# Mutating a nanobody against UPF0102 protein A3D55_02590

The starting design is a 123-residue nanobody modelled against UPF0102 protein A3D55_02590 from Candidatus Jorgensenbacteria. Nothing here has been made or assayed: all structures and binding effects are computed.

Target: MVEKDSDANRKQSLGKDGEDYACDILERKGYKIIERNFRLQVGEIDIIAKELNGTVVFVEVKTVGKFSFGGLKPEDNMSVAKMKKFRRIASLYANARKEMINENRGYRLDLIALSKVGNDFIARHYENVG

Starting design: QVQLVESGGGLAQAGGSLRLSCAASGRTSSITLMAWFRQPPGKEREFVAAGDWDTGYTYYADSVKGRFTISRDNAKNTVYLQMNSLKPEDTAVYYCAAAAKVIGLYGFLPSYWGQGTQVTVSS

Backbone model:
Amino acid sequence: MVEKDSDANRKQSLGKDGEDYACDILERKGYKIIERNFRLQVGEIDIIAKELNGTVVFVEVKTVGKFSFGGLKPEDNMSVAKMKKFRRIASLYANARKEMINENRGYRLDLIALSKVGNDFIARHYENVG
Amino acid sequence: QVQLVESGGGLAQAGGSLRLSCAASGRTSSITLMAWFRQPPGKEREFVAAGDWDTGYTYYADSVKGRFTISRDNAKNTVYLQMNSLKPEDTAVYYCAAAAKVIGLYGFLPSYWGQGTQVTVSS
Repeated sequence: MVEKDSDANRKQSLGKDGEDYACDILERKGYKIIERNFRLQVGEIDIIAKELNGTVVFVEVKTVGKFSFGGLKPEDNMSVAKMKKFRRIASLYANARKEMINENRGYRLDLIALSKVGNDFIARHYENVG
Repeated sequence: QVQLVESGGGLAQAGGSLRLSCAASGRTSSITLMAWFRQPPGKEREFVAAGDWDTGYTYYADSVKGRFTISRDNAKNTVYLQMNSLKPEDTAVYYCAAAAKVIGLYGFLPSYWGQGTQVTVSS
């Protein structure tokens, strides 16, 4: 493990859920985590974050099969129904928290796909999936 | 329009070392992830190591952890695989791969693969 110098942080990701890892990835890219596991009866959002430029980003985290270097394989993509629900709950959040949303920047829907490799995850961050 | 060229393969003794290089050329500015895969004789291609240049994270298959190191020379768009403590089981064709930043759920990002370089480790 080349980044063994962060061994304490890696111990948590060994046997922790992938959502914690996705948050770590986002933070290293400069995002600020606003909220996790937002729920309404119509569904939930795994991570709500803000990009450096102020854009609010709603993130779905998904564990996929084997690590793929290309784009997501069809079997690993979000279904049309899942994507429709994702858009709906993101809209409801944005409407309920208008003060969080910059009118000029709006919000974005992203997917982080995680592939397990040993005790770690390799993450692929898919921006603007909705 | 990214071309990947591997070099540095060859014959090594068990316990020895080799360093593979993968030089990227063309439209490389969007490349955010580079990886090494290998295909042992008679087996399917398997993941070896990857570097995520957006996060700085590196990843290794369990079979190579502690022995192999992936690194990057940003000035030359080159990724390296330092392979130490080589074993006969490391014998394979090694492939470099690269992927661009992913945009859109149904937008397909190009993946790019080198032609491969043979590594043979003798007892």

Numbering is sequential along each chain, rather than by an antibody scheme. The binder's CDR1, framework and CDR3 surround target loop residues F67 and F69. CDR2 lies against the helix bearing target Y21, I25, R28 and K29, while CDR3 pairs its backbone with target strand residue E127.

Each variant mutates the template, the best design so far, and is compared with it. Mutated residues always belong to the binder.

## Y106R and F108R

In CDR3, Y106 grazes target N77 and M78, and F108 grazes target G71. With arginine at both, the variant ranks better and becomes the template. Neither arginine holds a steady contact, though binder L33 gains packing on target I122. The contacts leave the improvement largely unexplained.

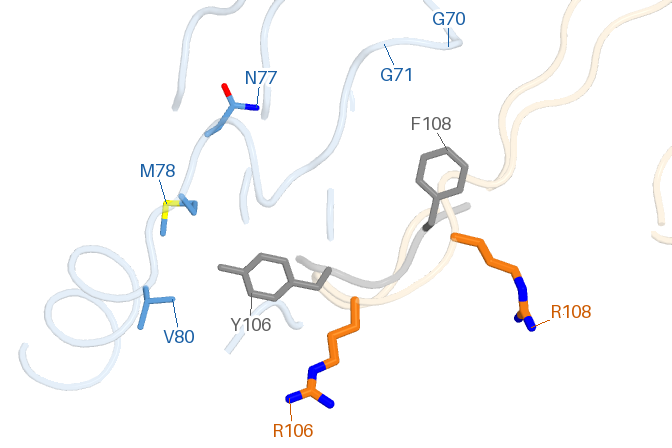
Y106R and F108R near target G71, N77 and M78, with old side chains gray, new ones orange and target residues blue. Dashes in these pictures mark polar contacts in a single prediction; the text follows the consensus of the predictions, so the two can differ.

## A35M and K101Y

A35 in CDR1 packs against target F69, and K101 in CDR3 forms a salt bridge with target E127. Predicted affinity decreases sharply, and the template stays. No reliable pose emerges. Methionine may crowd F69, and tyrosine cannot supply lysine's charge.

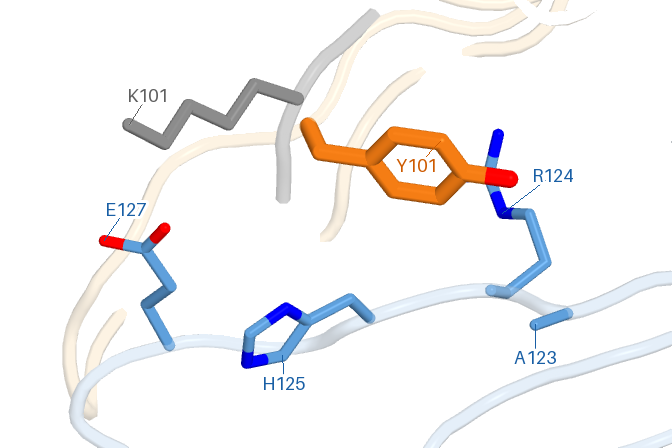
K101Y, laid onto the template's pose, near target R124 and E127.

## G56P and Y59N

In CDR2, G56 brushes target D5, while Y59 hydrogen-bonds to target Y21 and lies against D120, F121 and I122. The pair is predicted to be severely damaging and is dropped. The model cannot place this binder confidently. Proline may distort the loop, or asparagine may be too small to replace the ring.

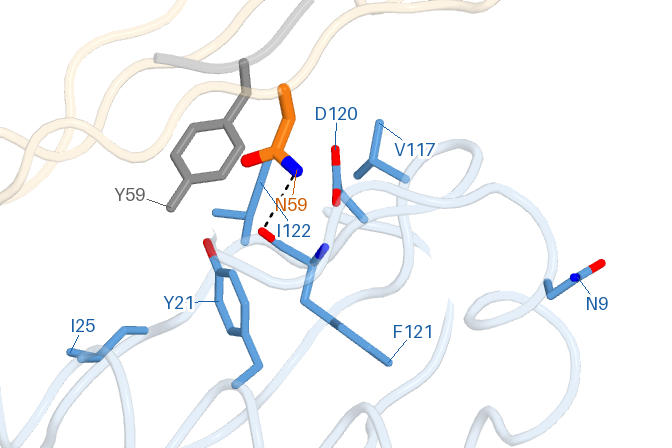
Y59N near target Y21, D120, F121 and I122.

## L33Y and Y57K

L33 in CDR1 contacts target F67, F69 and I122. Y57 in CDR2 lies along target Y21, D24, I25 and R28, hydrogen-bonding to D24. This variant ranks worse and is discarded. Its pose is uncertain, but tyrosine could overfill leucine's space, and lysine could repel R28.

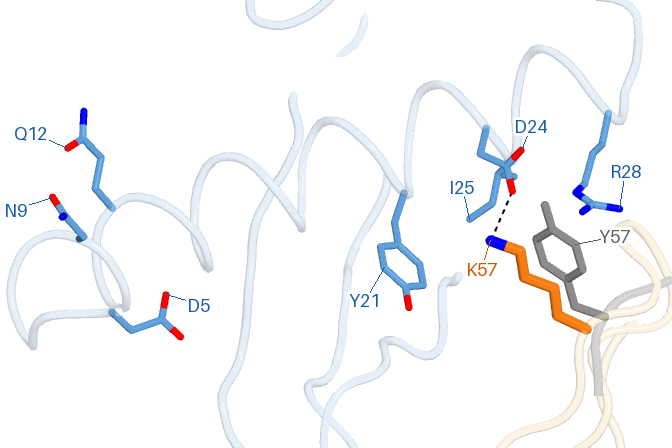
Y57K near target Y21, D24, I25 and R28.

## V102Y and L105N

In CDR3, V102 touches target Y126 and pairs its backbone with E127; L105 rests on target P74, M83 and V129. The mutations are predicted to be tolerated, without displacing the template. Y102 reaches target P74 and Y126, while N105 has no lasting contact, suggesting that leucine's packing is dispensable or compensated.

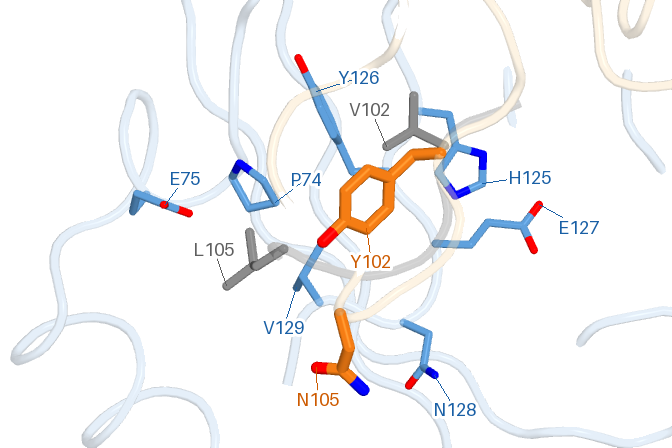
V102Y and L105N near target P74, Y126, E127 and V129.

## D54E and A99E

D54 in CDR2 forms a salt bridge with target K29, and A99 in CDR3 touches target F69. Predicted affinity increases, and both mutations are carried forward. E54 keeps its bridge, while E99 retains F69 and adds a bridge to target R124. That new charge pair is the likeliest reason, although the mutations are not separated here.

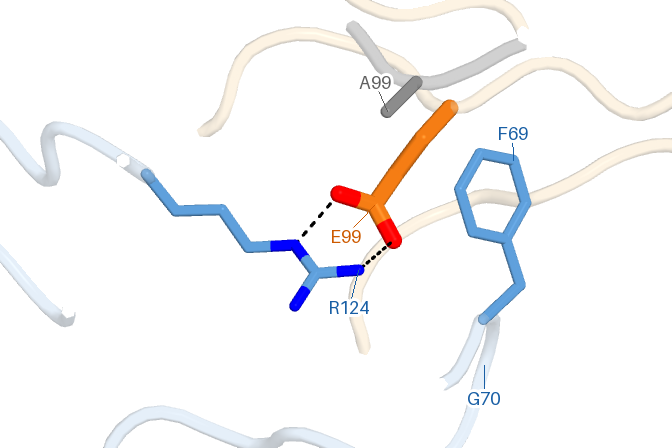
A99E near target F69, G70 and R124.

## D52F and G104L

D52 in CDR2 scarcely meets target A123, and G104 in CDR3 makes a backbone hydrogen bond with target E127. The variant ranks far worse and is set aside. With no dependable pose, the cause is uncertain; the loops may lack room for these bulky side chains.

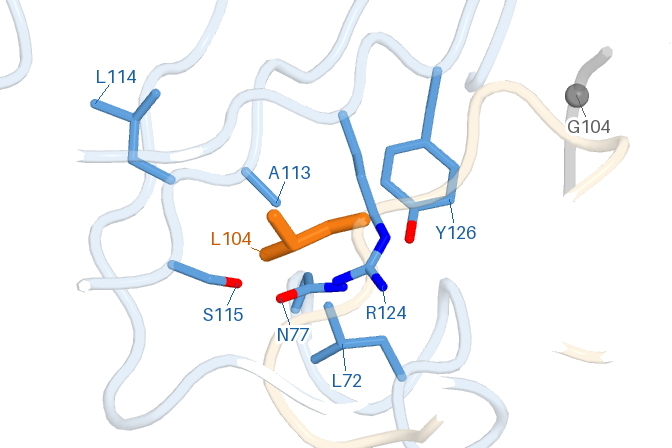
G104L, laid onto the template's pose, near target L72, R124 and Y126.

## E54D and I103P

E54 bridges to target K29, and I103 in CDR3 only skims target E127. Predicted affinity is essentially unchanged, so the template stands. D54 keeps the bridge, and P103 makes no steady contact. Either acid seems adequate, which points to A99E as the source of the earlier gain.

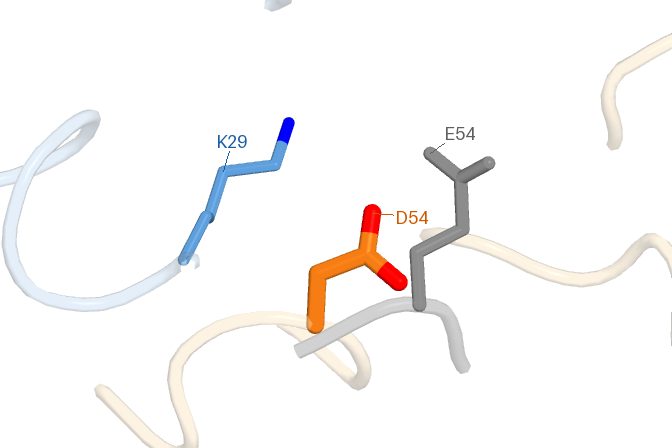
E54D beside target K29.

## Y57F and V102Q

Y57 packs on target Y21, I25 and R28 and hydrogen-bonds to D24 and R28; V102 touches target Y126. The variant ranks about level and is not adopted. F57 still meets I25 and R28, and Q102 still meets Y126. The tyrosine hydroxyl therefore appears unnecessary.

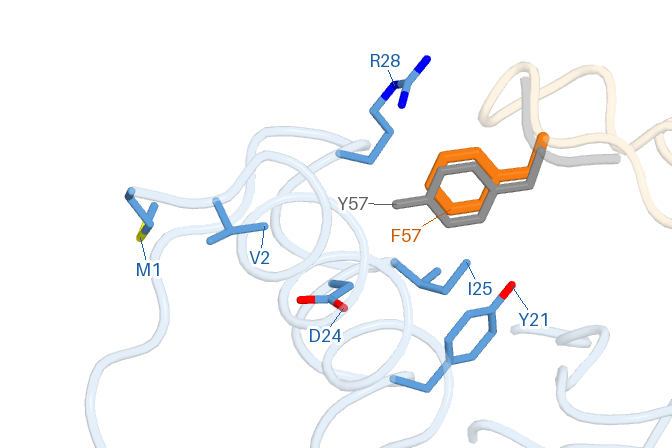
Y57F near target Y21, D24, I25 and R28.

## W53L and Y57L

W53 in CDR2 has no stable target contact, whereas Y57 lies along the target's Y21–R28 stretch. The double mutation is predicted to be advantageous and enters the template. L53 also lacks steady contacts, and L57 retains only R28. Elsewhere, binder E99 gains a hydrogen bond to the target G70 backbone, and L105 adds packing on target N77 and Y126. A smaller CDR2 may let CDR3 settle better.

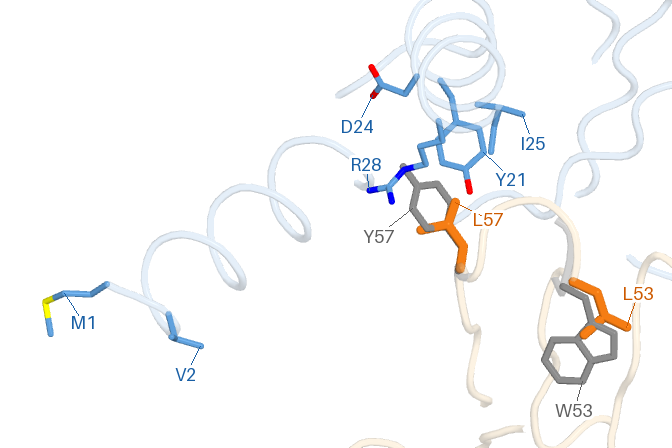
Y57L and W53L with target Y21, D24, I25 and R28.

## T55W and L109F

T55 in CDR2 nestles against target I25, R28 and K29, and L109 in CDR3 against target G71 and Y126. Predicted affinity decreases, and neither mutation is kept. W55 touches only K29, F109 meets target L72 and Y126, and binder K101 loses its bridge to target E127. The larger rings may push neighbouring contacts apart.

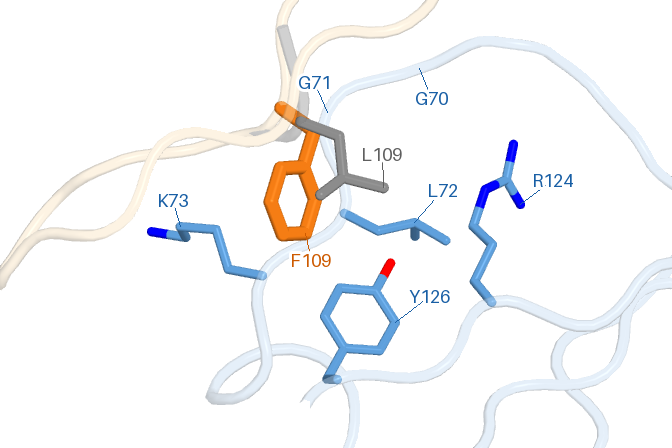
L109F near target G71, L72 and Y126.

## L105R and P110S

In CDR3, L105 contacts target N77, L111, Y126 and V129, while P110 has no steady partner. This variant ranks better and takes over as template. Neither new residue holds the target, but the pose shifts: binder G107 replaces G104 in backbone pairing with target E127, and R108 bridges to target E75. The benefit probably comes through this rearrangement.

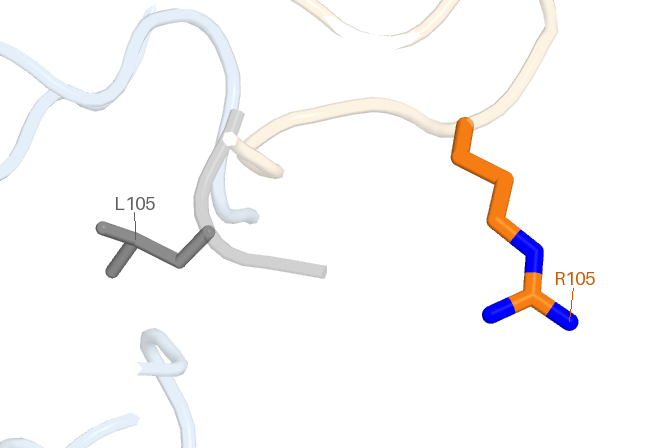
L105R, with the old binder laid onto the new pose and no target residue close enough to draw.

## Y59L and A97L

Y59 hydrogen-bonds to target Y21 and packs on D120 and I122; A97 in CDR3 touches target F69. Predicted affinity decreases steeply, leaving the template in place. L59 keeps the packing and adds target F121 but loses the hydrogen bond. L97 meets target F67 instead of F69, which also loses binder A35. Leucine at 97 may be displacing F69.

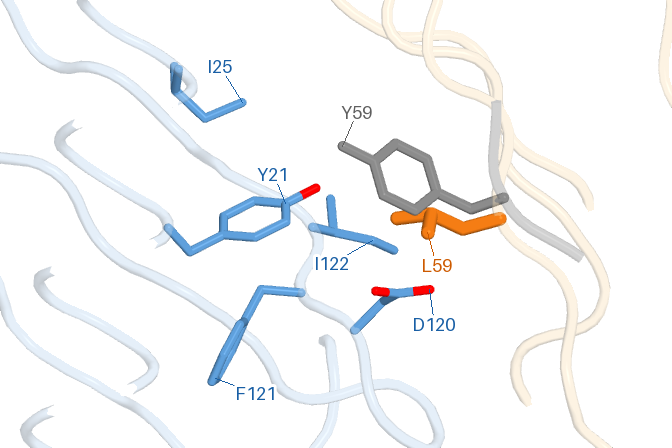
Y59L near target Y21, D120, F121 and I122.

## T55D and L57A

T55 sits against target I25, R28 and K29, and L57 against R28. The pair ranks far worse and is rejected. D55 forms a salt bridge with R28 but gives up threonine's packing, and A57 hardly reaches R28. An exposed charge pair apparently cannot repay the lost packing.

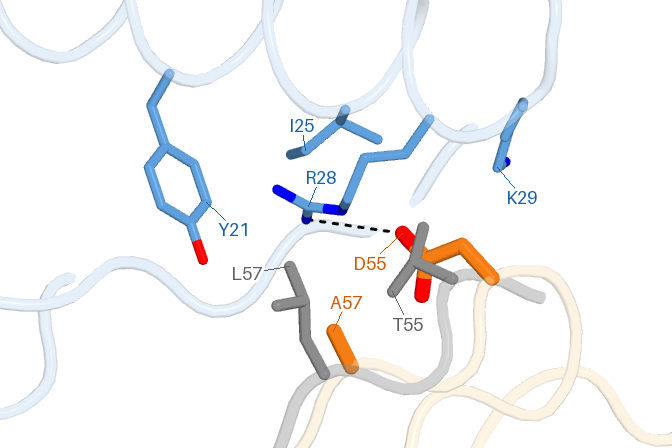
T55D and L57A near target I25, R28 and K29.

## Y59F and R106Y

Y59 hydrogen-bonds to target Y21 beside D120 and I122, and R106 now packs against target N128. Both mutations together are predicted to be tolerated, and the template remains. F59 covers target D120, F121 and I122, while Y106 only brushes E127 and N128. At 59, the ring seems to matter more than the hydroxyl.

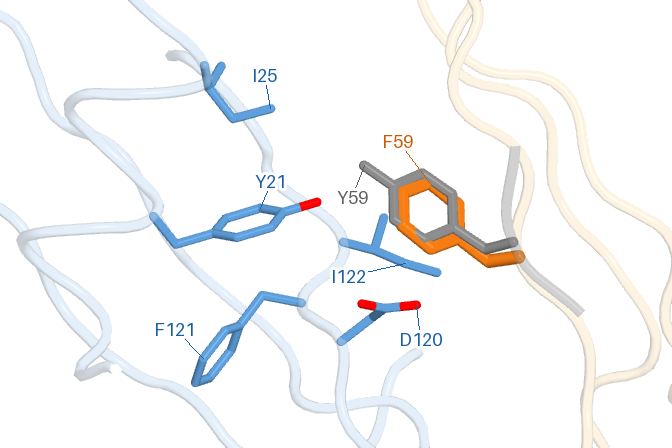
Y59F near target Y21, D120, F121 and I122.

## L109F and S111W

L109 lies on target R124 and Y126. Its CDR3 neighbour S111 touches target F69 and hydrogen-bonds to the G70 backbone. The combination is predicted to be highly damaging and goes no further. No convincing pose is found. Tryptophan removes serine's hydroxyl and may crowd F69, though F109 could share the blame.

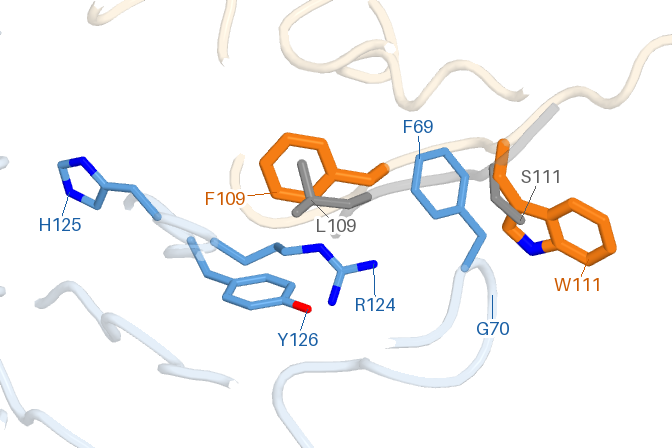
L109F and S111W near target F69, G70, R124 and Y126.

## A35V and Y59P

A35 touches target F69, and Y59 contacts target Y21, D120 and I122. The variant ranks worse, so the template holds. V35 meets target F67 and F69, but binder L33 loses both, and P59 retains only D120. Valine may crowd out L33, while proline cannot cover the ring's surface.

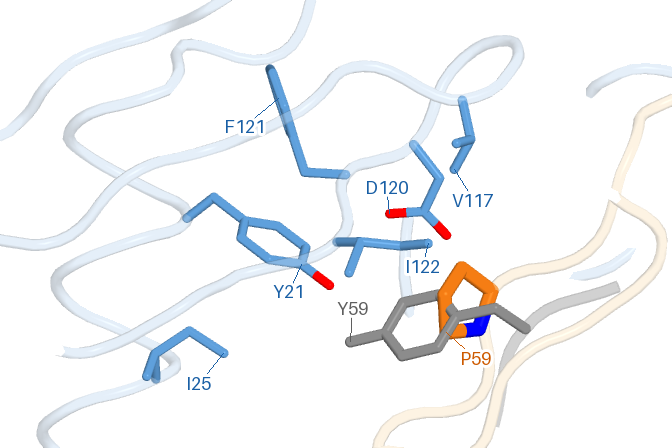
Y59P near target Y21, D120 and I122.

## D52N and L109P

D52 has no consistent target contact, and L109 packs on target R124 and Y126. Predicted affinity decreases, and the mutations are not retained. N52 grazes target A123, and P109 grazes L72 and Y126. The pose shifts, returning the E127 backbone pairing to binder G104 and breaking R108's bridge to target E75. Proline plausibly undoes the earlier CDR3 arrangement.

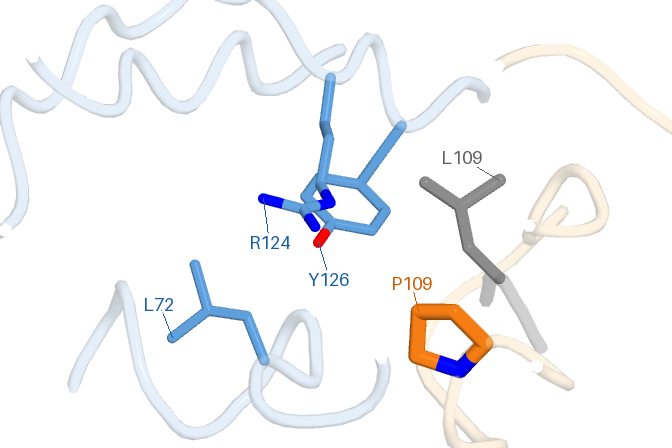
L109P near target L72, R124 and Y126.

## What the predictions favor

The best design carries W53L, D54E, Y57L, A99E, L105R, Y106R, F108R and P110S. It ranks far better than the start, with a confidently predicted interface.

Final design: QVQLVESGGGLAQAGGSLRLSCAASGRTSSITLMAWFRQPPGKEREFVAAGDLETGLTYYADSVKGRFTISRDNAKNTVYLQMNSLKPEDTAVYYCAAEAKVIGRRGRLSSYWGQGTQVTVSS

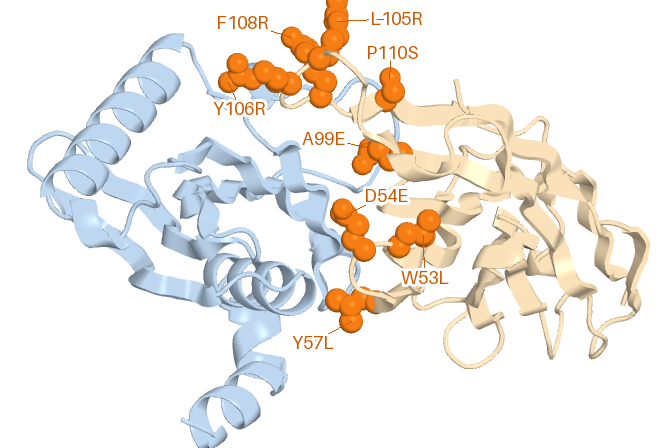
The final complex, with the target pale blue, the binder pale orange and side chains that differ from the start as orange spheres.

The predictions favor a snug enclosure for target F67 and F69: binder L33, F37, F47 and W113 supply hydrophobic walls, while A35, A97 and S111 stay small. Along the target helix, they favor threonine at 55 and a hydrophobic residue at 57, with leucine sufficient. Position 59 appears to need an aromatic ring over target D120 and I122, and 109 suits leucine against target R124 and Y126.

Around this packing, the favored charges are acids at binder 54 and 99, facing target K29 and R124, and bases at 101 and 108, facing target E127 and E75. CDR3 also pairs its backbone with E127, through G107 in the best design.

Because mutations come in pairs, individual effects remain inferences. The predictions nonetheless argue against adding bulk around target F69, removing the ring at binder 59, trading helix packing for charge, or putting phenylalanine or proline at 109.